The starting design was a nanobody set against an HPt domain-containing protein from Vibrio, lying mainly across the target's helices. All structures and binding outcomes described here came from computation rather than measurement.

Target sequence: MIDLTHFWNAADHDPVLAQQLAEMYIDTVQQTAAQVDDALNNDDRHMICELVHRLKGSTAILGFSQQQSTLDELYQYSKSATMIELTSMPHDIQTLLSPILDRLRREFTE

Starting nanobody: DVQLVESGGGLVQPGGSLRLSCAASESILSDNVMAWYRQGPGEQRELVAVIDPDDPPSYADSVKGRFTISRDNAKNMVYLLMSNLRPEDTAVYYCNRFYRRPWGQGTQVTVSS

The two are predicted to dock like this:
């Protein structure tokens, strides 16, 4: 299971703030995947890299440090892969972060 | 240097099960994120499942609850247990270190009545 200790610390152990942060993060991941899809349609590697970098930062701030190595790999990939290879990126982002999203949904929004 | 060989594919009916195997030539699993990908006819290769030494496995929404990724570090094996297979799971399945090249030959899974 995803460890929520650091997430609760980020939420100041406040259940209302924790629910708000969980909802914001779930929305951020979904919006990021959509924005990467838009950037792919515009052949915009720079935007793809920026979006992945921001997602890595957002994930770290909420205390999900364990996923940081995998997000680092994704970020390096976004810088070096061909644009054709990056077409799966919106799918891959959601797949990679699904343990966090599923845990937050179970804990705070369902 | 490290070789990864996929096996275990085949023809199965809808609702059936298969276990795919990925044999690594060296002891790499404790240090690497491993993944299964698939590529269906006319489609791009997509991530199906990820197993990290430190994190719980991740799955694509389309396979969640039906597929299980696992590993045996002593045997240098990664597995993908596929259950309740559907025609849309038809693809060549590839095992690799997360976002690394080159790709192996893959193993074909065909789900057809």
């Amino acid at each position: 299971m995803i460890d929520l200790t650091h997430f609760w610390n980020a939420a100041d152990h406040d259940p209302v703030l924790a629910q708000q942060l969980a909802e914001m993060y779930i929305d951020t991941v979904q919006q990021t995947a959509a924005q990467v899809d838009d950037a792919l349609n515009n052949d915009d590697r720079h935007m793809i890299c920026e979006l992945v970098h921001r997602l890595k930062g957002s994930t770290a701030i909420l205390g999900f440090s364990q996923q940081q190595s995998t997000l680092d790999e994704l970020y390096q990939y976004s810088k070096s892969a061909t644009m054709i290879e990056l077409t799966s990126m919106p799918h891959d982002i959601q797949t990679l972060l699904s343990p966090i999203l599923d845990r937050l949904r179970r804990e705070f929004t369902e | 240097d490290v070789q990864l060989v996929e096996s275990g594919g085949g023809l199965v009916q809808p609702g059936g099960s298969l276990r795919l195997s990925c044999a690594a030539s060296e002891s790499i699993l404790s240090d690497n994120v491993m993944a299964w990908y698939r590529q269906g006819p006319g489609e791009q290769r997509e991530l199906v499942a990820v197993i990290d030494p430190d994190d719980p496995p991740s799955y694509a929404d389309s396979v969640k609850g039906r597929f299980t990724i696992s590993r045996d570090n002593a045997k240098n094996m990664v597995y993908l247990l596929m259950s309740n297979l559907r025609p849309e799971d038809t693809a060549v399945y590839y095992c690799n270190r997360f976002y690394r090249r080159p790709w192996g030959q893959g193993t074909q899974v065909t789900v057809s009545s």

Residues are numbered sequentially along each chain, not by an antibody scheme. The nanobody's CDR3 placed F98 and Y99 against the target, while R100 and R101 formed salt bridges with target E73 and E85. CDR2 reached target Q66, L96, S98 and P99. In the framework, E46 and L47 lay against target H91, D92 and T95, and K64 paired with target D102. This design served as the first lead.

## Mutant 1: positions 59 and 100

The mutations were Y to L at position 59, whose backbone hydrogen-bonded to target S98, and R to Y at position 100, which paired with target E73. Computed binding went down. No reliable pose emerged. Losing the salt bridge may have mattered, though the two changes could not be separated.

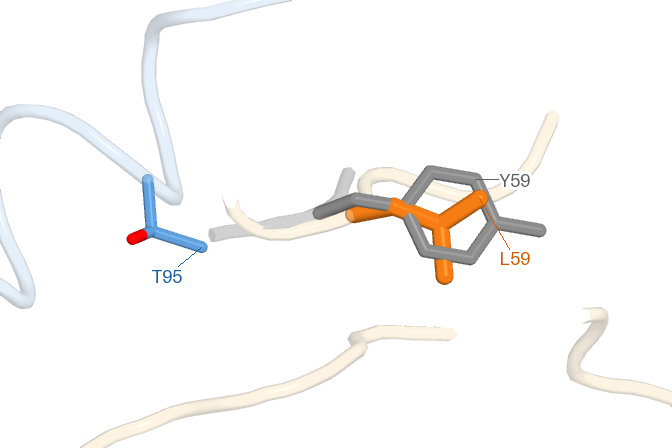
Y to L at position 59 near target T95, with the old side chain gray, the new one orange and target residues blue. Dashes in these pictures mark polar contacts in a single prediction; only those that persist from model to model count as bonds in the text.

## Mutant 2: positions 59 and 99

Y to A at position 59, the backbone partner of target S98, came with Y to F at position 99. Binder Y99 had packed against target L74, Y77 and D92 and hydrogen-bonded to D92. The predicted effect was negative, and the placement was uncertain. Phenylalanine lacks tyrosine's hydroxyl, a possible cost beside an aspartate.

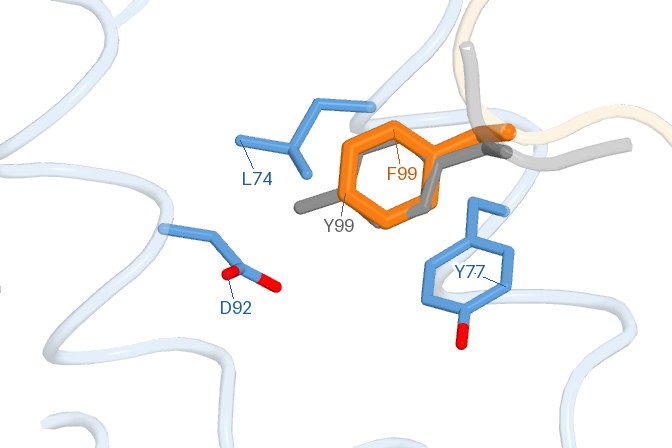
Y to F at position 99, with target L74, Y77 and D92.

## Mutant 3: position 52

D to F at position 52 replaced a CDR2 residue that only grazed target S69 and T70. This was predicted to strengthen binding greatly, and the mutant became the current lead. The ring packed against target Q66 and L96, while binder D54 gained a hydrogen bond to Q66 and D55 reached target I2. A large nonpolar group probably filled space that the short, charged aspartate had left unused.

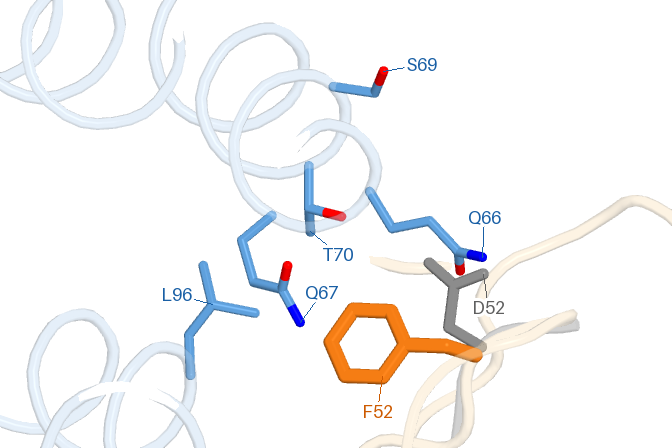
D to F at position 52, with target Q66, Q67, S69, T70 and L96.

## Mutant 4: positions 31 and 98

D to I at position 31 changed a CDR1 residue with no lasting target contact, and F to L at position 98 changed one resting on target T70 and L96. Computed binding was about the same, so the lead stayed. Leucine kept both partners and I31 made no steady contact, suggesting that position 98 did not need a ring.

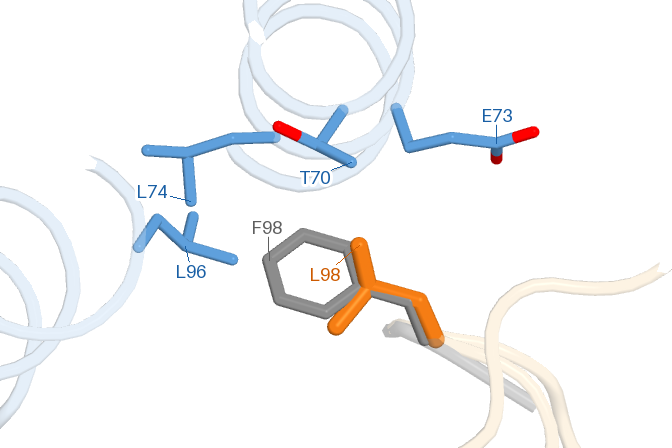
F to L at position 98, with target T70, E73, L74 and L96.

## Mutant 5: positions 52 and 99

F to T at position 52 altered the ring on target Q66 and L96, and Y to R at position 99 altered the one on target L74, Y77 and D92. The mutant was expected to be a much weaker binder. Threonine merely brushed target T70. Arginine retained target Y77, hydrogen-bonded to S88 and formed a salt bridge with D92, but lost L74. The polar gains apparently could not offset the lost packing.

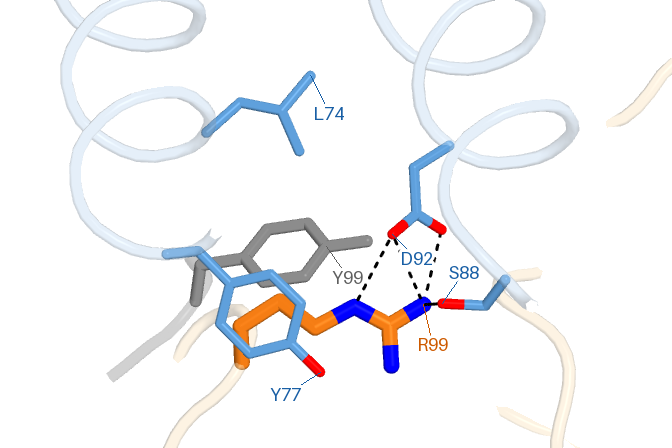
Y to R at position 99, with target L74, Y77, S88 and D92.

## Mutant 6: positions 53 and 54

P to Y at position 53 was paired with D to N at position 54. The proline had skimmed target Q66, and the aspartate had hydrogen-bonded to it. The predicted effect was neutral, and neither mutation was kept. Tyrosine packed on Q66 and made a backbone hydrogen bond to it, while asparagine hardly reached it, so gain and loss may have cancelled.

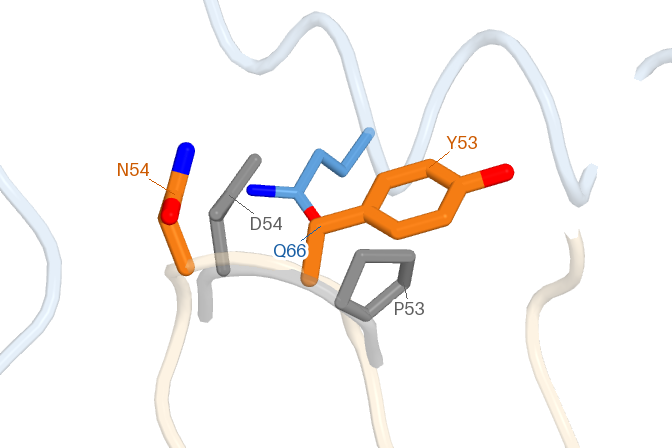
P to Y at position 53 and D to N at position 54, with target Q66.

## Mutant 7: positions 52, 55 and 98

This mutant combined F to L at position 52, D to T at position 55 and F to E at position 98. The old residues had contacted target Q66 and L96; I2, Q66 and Q67; and T70 and L96, respectively. Computed binding fell sharply, with no dependable pose. A carboxylate near target L96 and the acidic E73 was one plausible liability.

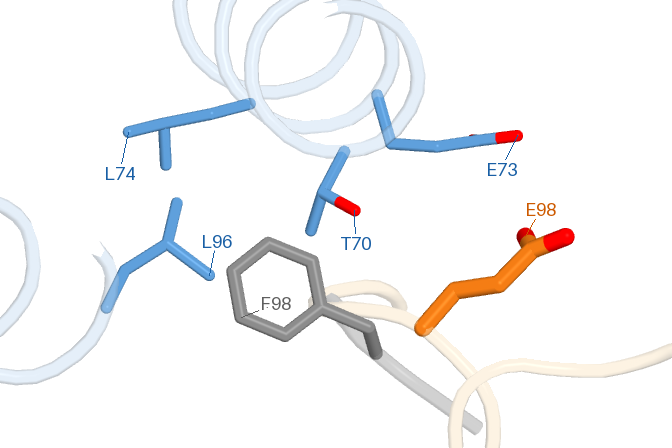
F to E at position 98, laid onto the earlier design's pose, with target T70, E73, L74 and L96.

## Mutant 8: positions 52, 54 and 99

The mutations were F to W at position 52, D to L at position 54 and Y to V at position 99. The first two sites had engaged target Q66, and the third L74, Y77 and D92. Together they were expected to hurt badly. The complex could not be placed with confidence. Leucine and valine offer no side-chain hydrogen bonds, and tryptophan may have been too bulky.

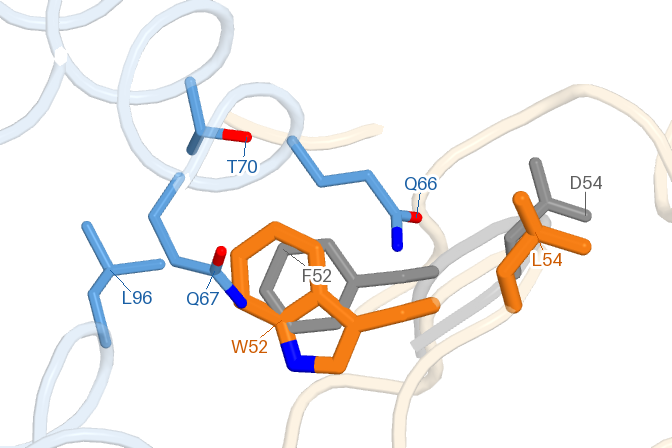
F to W at position 52 and D to L at position 54, with target Q66, Q67, T70 and L96.

## Mutant 9: position 52

F to R at position 52 was tested alone, at the contact with target Q66 and L96. It was predicted to weaken binding greatly. Arginine hydrogen-bonded to the L96 backbone but lost the ring's packing, and binder R100 lost its salt bridge to target E73. Length and a polar tip seemed poor substitutes for a flat nonpolar face.

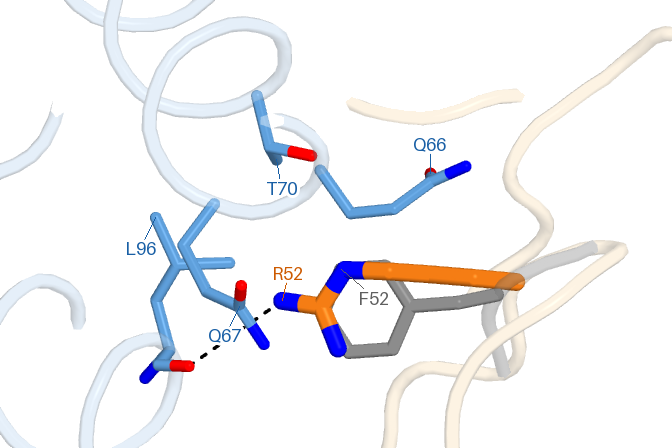
F to R at position 52, with target Q66, Q67, T70 and L96.

## Mutant 10: positions 56 and 59

P to Y at position 56 replaced a residue lying on target M1 and I2. Y to L at position 59 replaced one that now only brushed target T95 and S98. The predicted effect was strongly negative, and no clear pose was found. The compact proline may have both shaped CDR2 and fitted the start of the target chain.

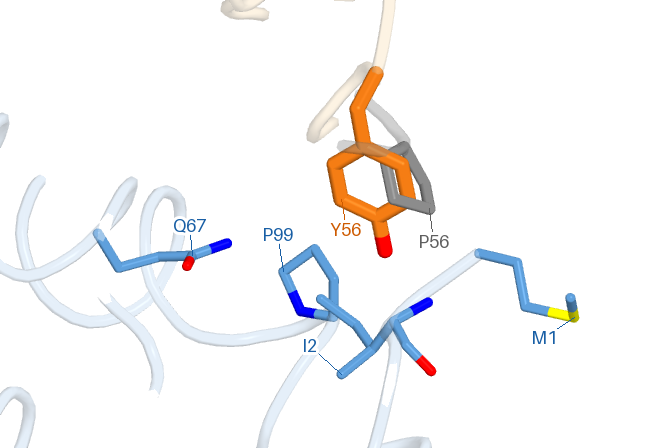
P to Y at position 56, with target M1, I2, Q67 and P99.

## Mutant 11: positions 52, 57 and 59

F to M at position 52 came with P to G at position 57 and Y to F at position 59. The first site had packed on target Q66 and L96; the others had lightly touched target P99, and T95 and S98. Computed binding dropped steeply, leaving the pose unresolved. Methionine and glycine are more flexible than the residues they replaced and may have loosened CDR2.

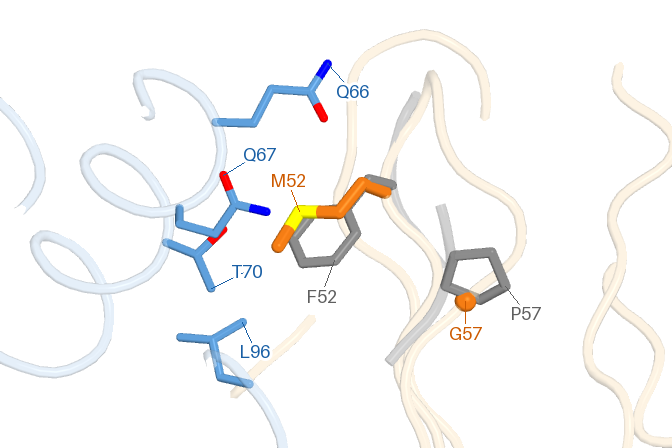
F to M at position 52 and P to G at position 57, with target Q66, Q67, T70 and L96.

## Mutant 12: position 59

Y to R at position 59 changed only the residue skimming target T95 and S98. The mutant was expected to be a weaker binder. Arginine made glancing contact with target M1 and P99, while binder F52 left target L96 and D55 lost its packing on I2 and Q66. The tyrosine may have helped position the loop despite touching little itself.

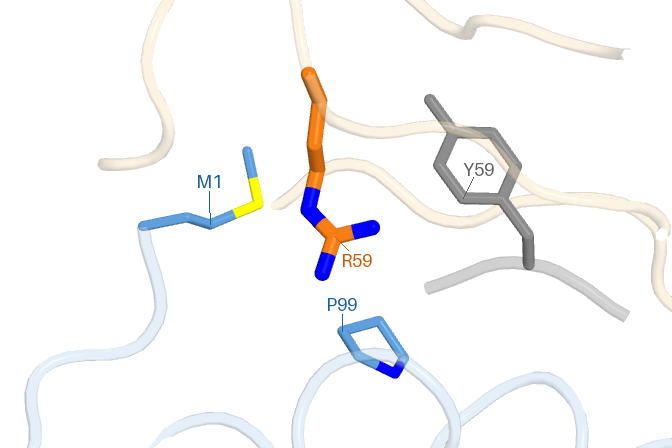
Y to R at position 59, with the old binder laid onto the new pose, near target M1 and P99.

## Mutant 13: positions 52, 56 and 101

The mutations were F to P at position 52, P to L at position 56 and R to Y at position 101. These sites had met target Q66 and L96, M1 and I2, and E85, respectively. The set was predicted to weaken binding severely and gave no trustworthy pose. Removing a ring and a salt bridge while moving a proline offered several possible causes.

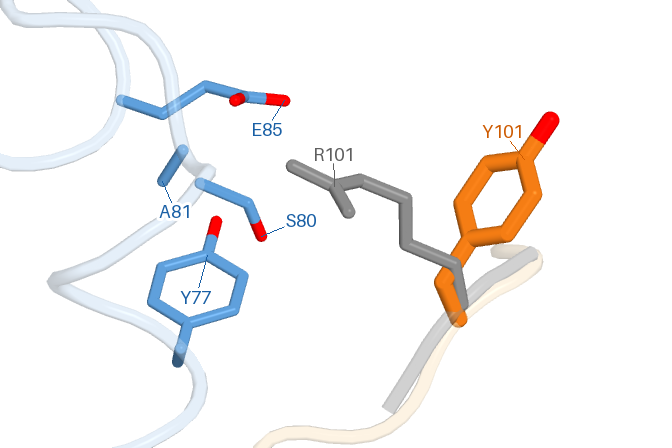
R to Y at position 101, laid onto the earlier design's pose, with target Y77, S80, A81 and E85.

## Mutant 14: positions 33, 54 and 58

V to T at position 33 joined D to L at position 54 and S to R at position 58. The valine had grazed target T70, the aspartate had hydrogen-bonded to Q66, and the serine had sat against L96 and P99, hydrogen-bonding to the L96 backbone. Computed binding went far down, and the placement was unclear. Arginine may have been too large for the serine's close approach to the helix.

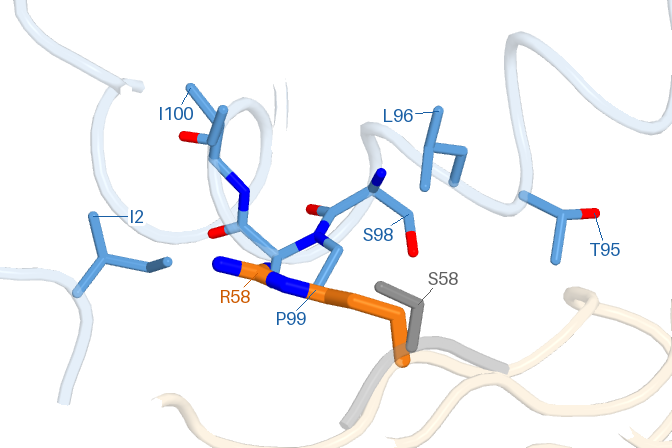
S to R at position 58, laid onto the earlier design's pose, with target I2, T95, L96, S98, P99 and I100.

## Mutant 15: positions 33 and 57

V to I at position 33 and P to D at position 57 changed residues in faint contact with target T70 and P99, respectively. The pair was expected to help, and both mutations entered the current lead. Isoleucine packed on target Q66 and T70, whereas aspartate remained peripheral. Binder D55 also took over a hydrogen bond to Q66 from D54. Isoleucine's extra carbon may have closed a gap, though it was not tested alone.

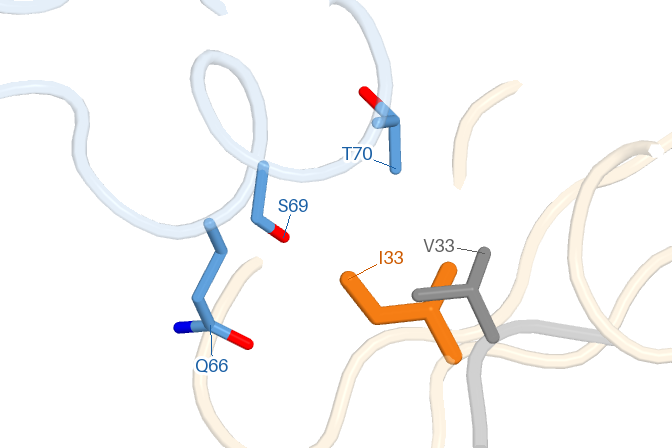
V to I at position 33, with target Q66, S69 and T70.

## Mutant 16: positions 33, 57 and 58

This mutant carried I to P at position 33, D to L at position 57 and S to G at position 58. The isoleucine had packed on target Q66 and T70, the aspartate had brushed P99, and the serine had held the L96 backbone. The predicted effect was heavily negative. All three replacements touched the target only lightly. Lost packing and glycine's lack of a hydroxyl probably both contributed.

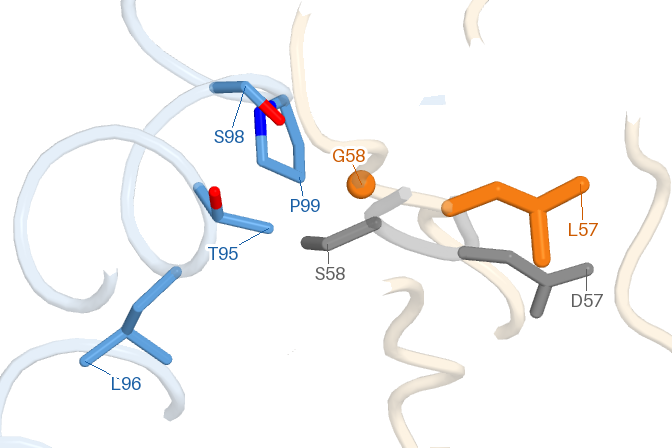
S to G at position 58 and D to L at position 57, with target T95, L96, S98 and P99.

## Mutant 17: positions 29, 31 and 98

L to S at position 29 and D to I at position 31 altered CDR1 residues without steady target contacts. F to L at position 98 altered the ring on target T70 and L96. Computed binding went up, and all three passed into the current lead.

Leucine packed on target T70 and E73, binder F52 shifted from target L96 to T70, and binder S58 added a hydrogen bond to the target T95 backbone. Positions 29 and 31 still made no lasting contact. Two of these mutations had been neutral together in mutant 4, so S29 or the changed background may have mattered; the contacts did not settle which.

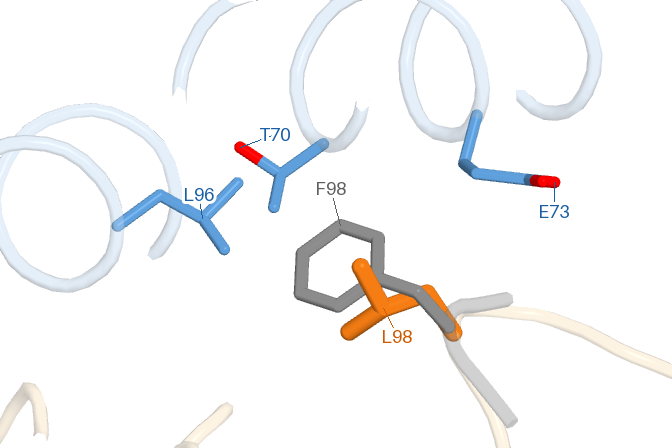
F to L at position 98, with target T70, E73 and L96.

## Mutant 18: positions 54, 58 and 99

The mutations were D to E at position 54, S to P at position 58 and Y to G at position 99. The aspartate had only skimmed target Q66, the serine had hydrogen-bonded to the T95 and L96 backbone, and the tyrosine had engaged L74, Y77 and D92. They were expected to hurt considerably, and no convincing pose resulted. Proline cannot donate hydrogen bonds and glycine has no side chain to pack, which likely undid two anchors.

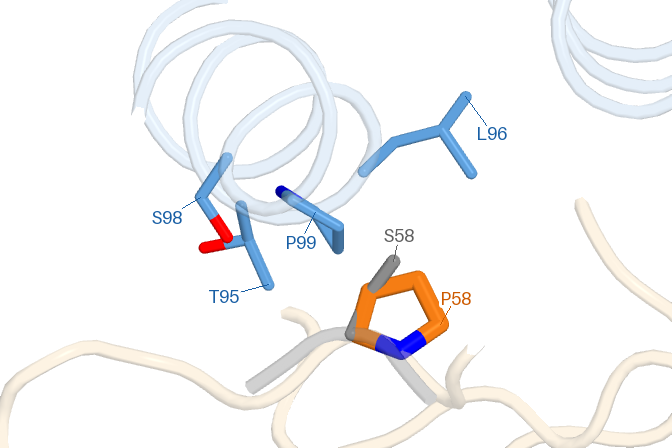
S to P at position 58, with target T95, L96, S98 and P99.

## Mutant 19: positions 59 and 99

Y to I at position 59, lightly touching target T95 and S98, accompanied Y to M at position 99, against target L74, Y77 and D92. The mutant was expected to be a far weaker binder. Isoleucine made a backbone hydrogen bond to target S98. Methionine kept L74 and Y77 but lost D92, hinting that nonpolar packing alone was insufficient, although position 59 may have shared the cost.

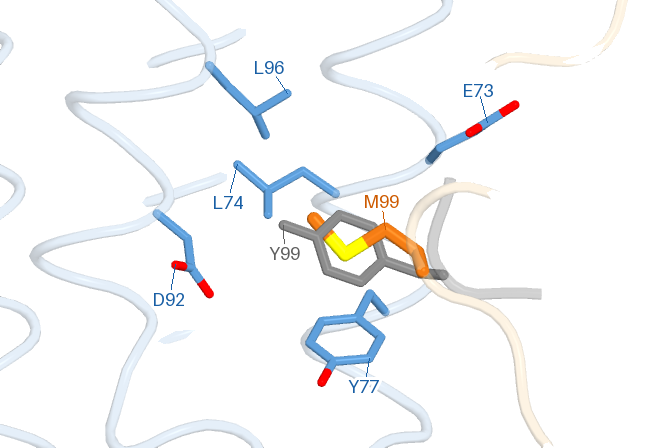
Y to M at position 99, with target E73, L74, Y77, D92 and L96.

## The resulting design

Mutant 17 was the best overall, with a confidently modelled interface and much stronger predicted binding than the start. It carried S29, I31, I33, F52, D57 and L98.

Final nanobody: DVQLVESGGGLVQPGGSLRLSCAASESISSINIMAWYRQGPGEQRELVAVIFPDDPDSYADSVKGRFTISRDNAKNMVYLLMSNLRPEDTAVYYCNRLYRRPWGQGTQVTVSS

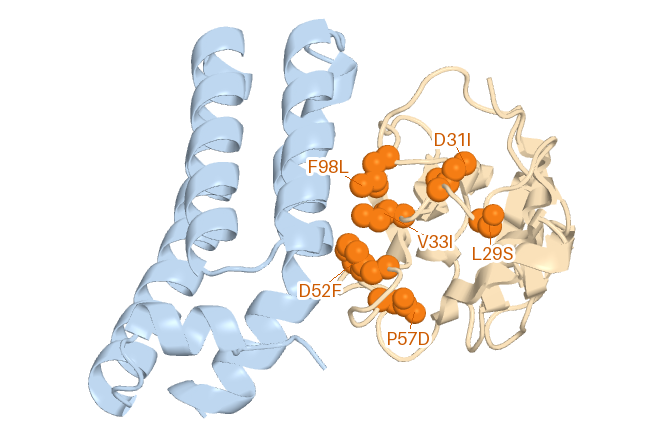
The whole final complex, with the target pale blue, the binder pale orange and side chains that differ from the start as orange spheres.

The predictions favored phenylalanine at binder position 52, against target Q66 and nearby T70 or L96. They also favored tyrosine at position 99, able both to pack on target L74 and Y77 and to hydrogen-bond to D92. Position 98 accepted leucine or phenylalanine beside target T70, and isoleucine at position 33 was part of a favorable pair. In CDR2, the preferred designs kept D55 hydrogen-bonding to target Q66 and Q67, P56 on M1 and I2, and the small S58 against the helix backbone. Binder K64, R100 and R101 supplied positive charges for target D102, E73 and E85, while framework residues 44 to 47 lay along target I84 to L96.

The predictions argued against aspartate or arginine at position 52 and arginine in place of Y59. With less certainty, because the mutations came in groups, they also disfavored other replacements of F52 or Y59, an acid at position 98, and giving up P56, S58, Y99 or either CDR3 arginine.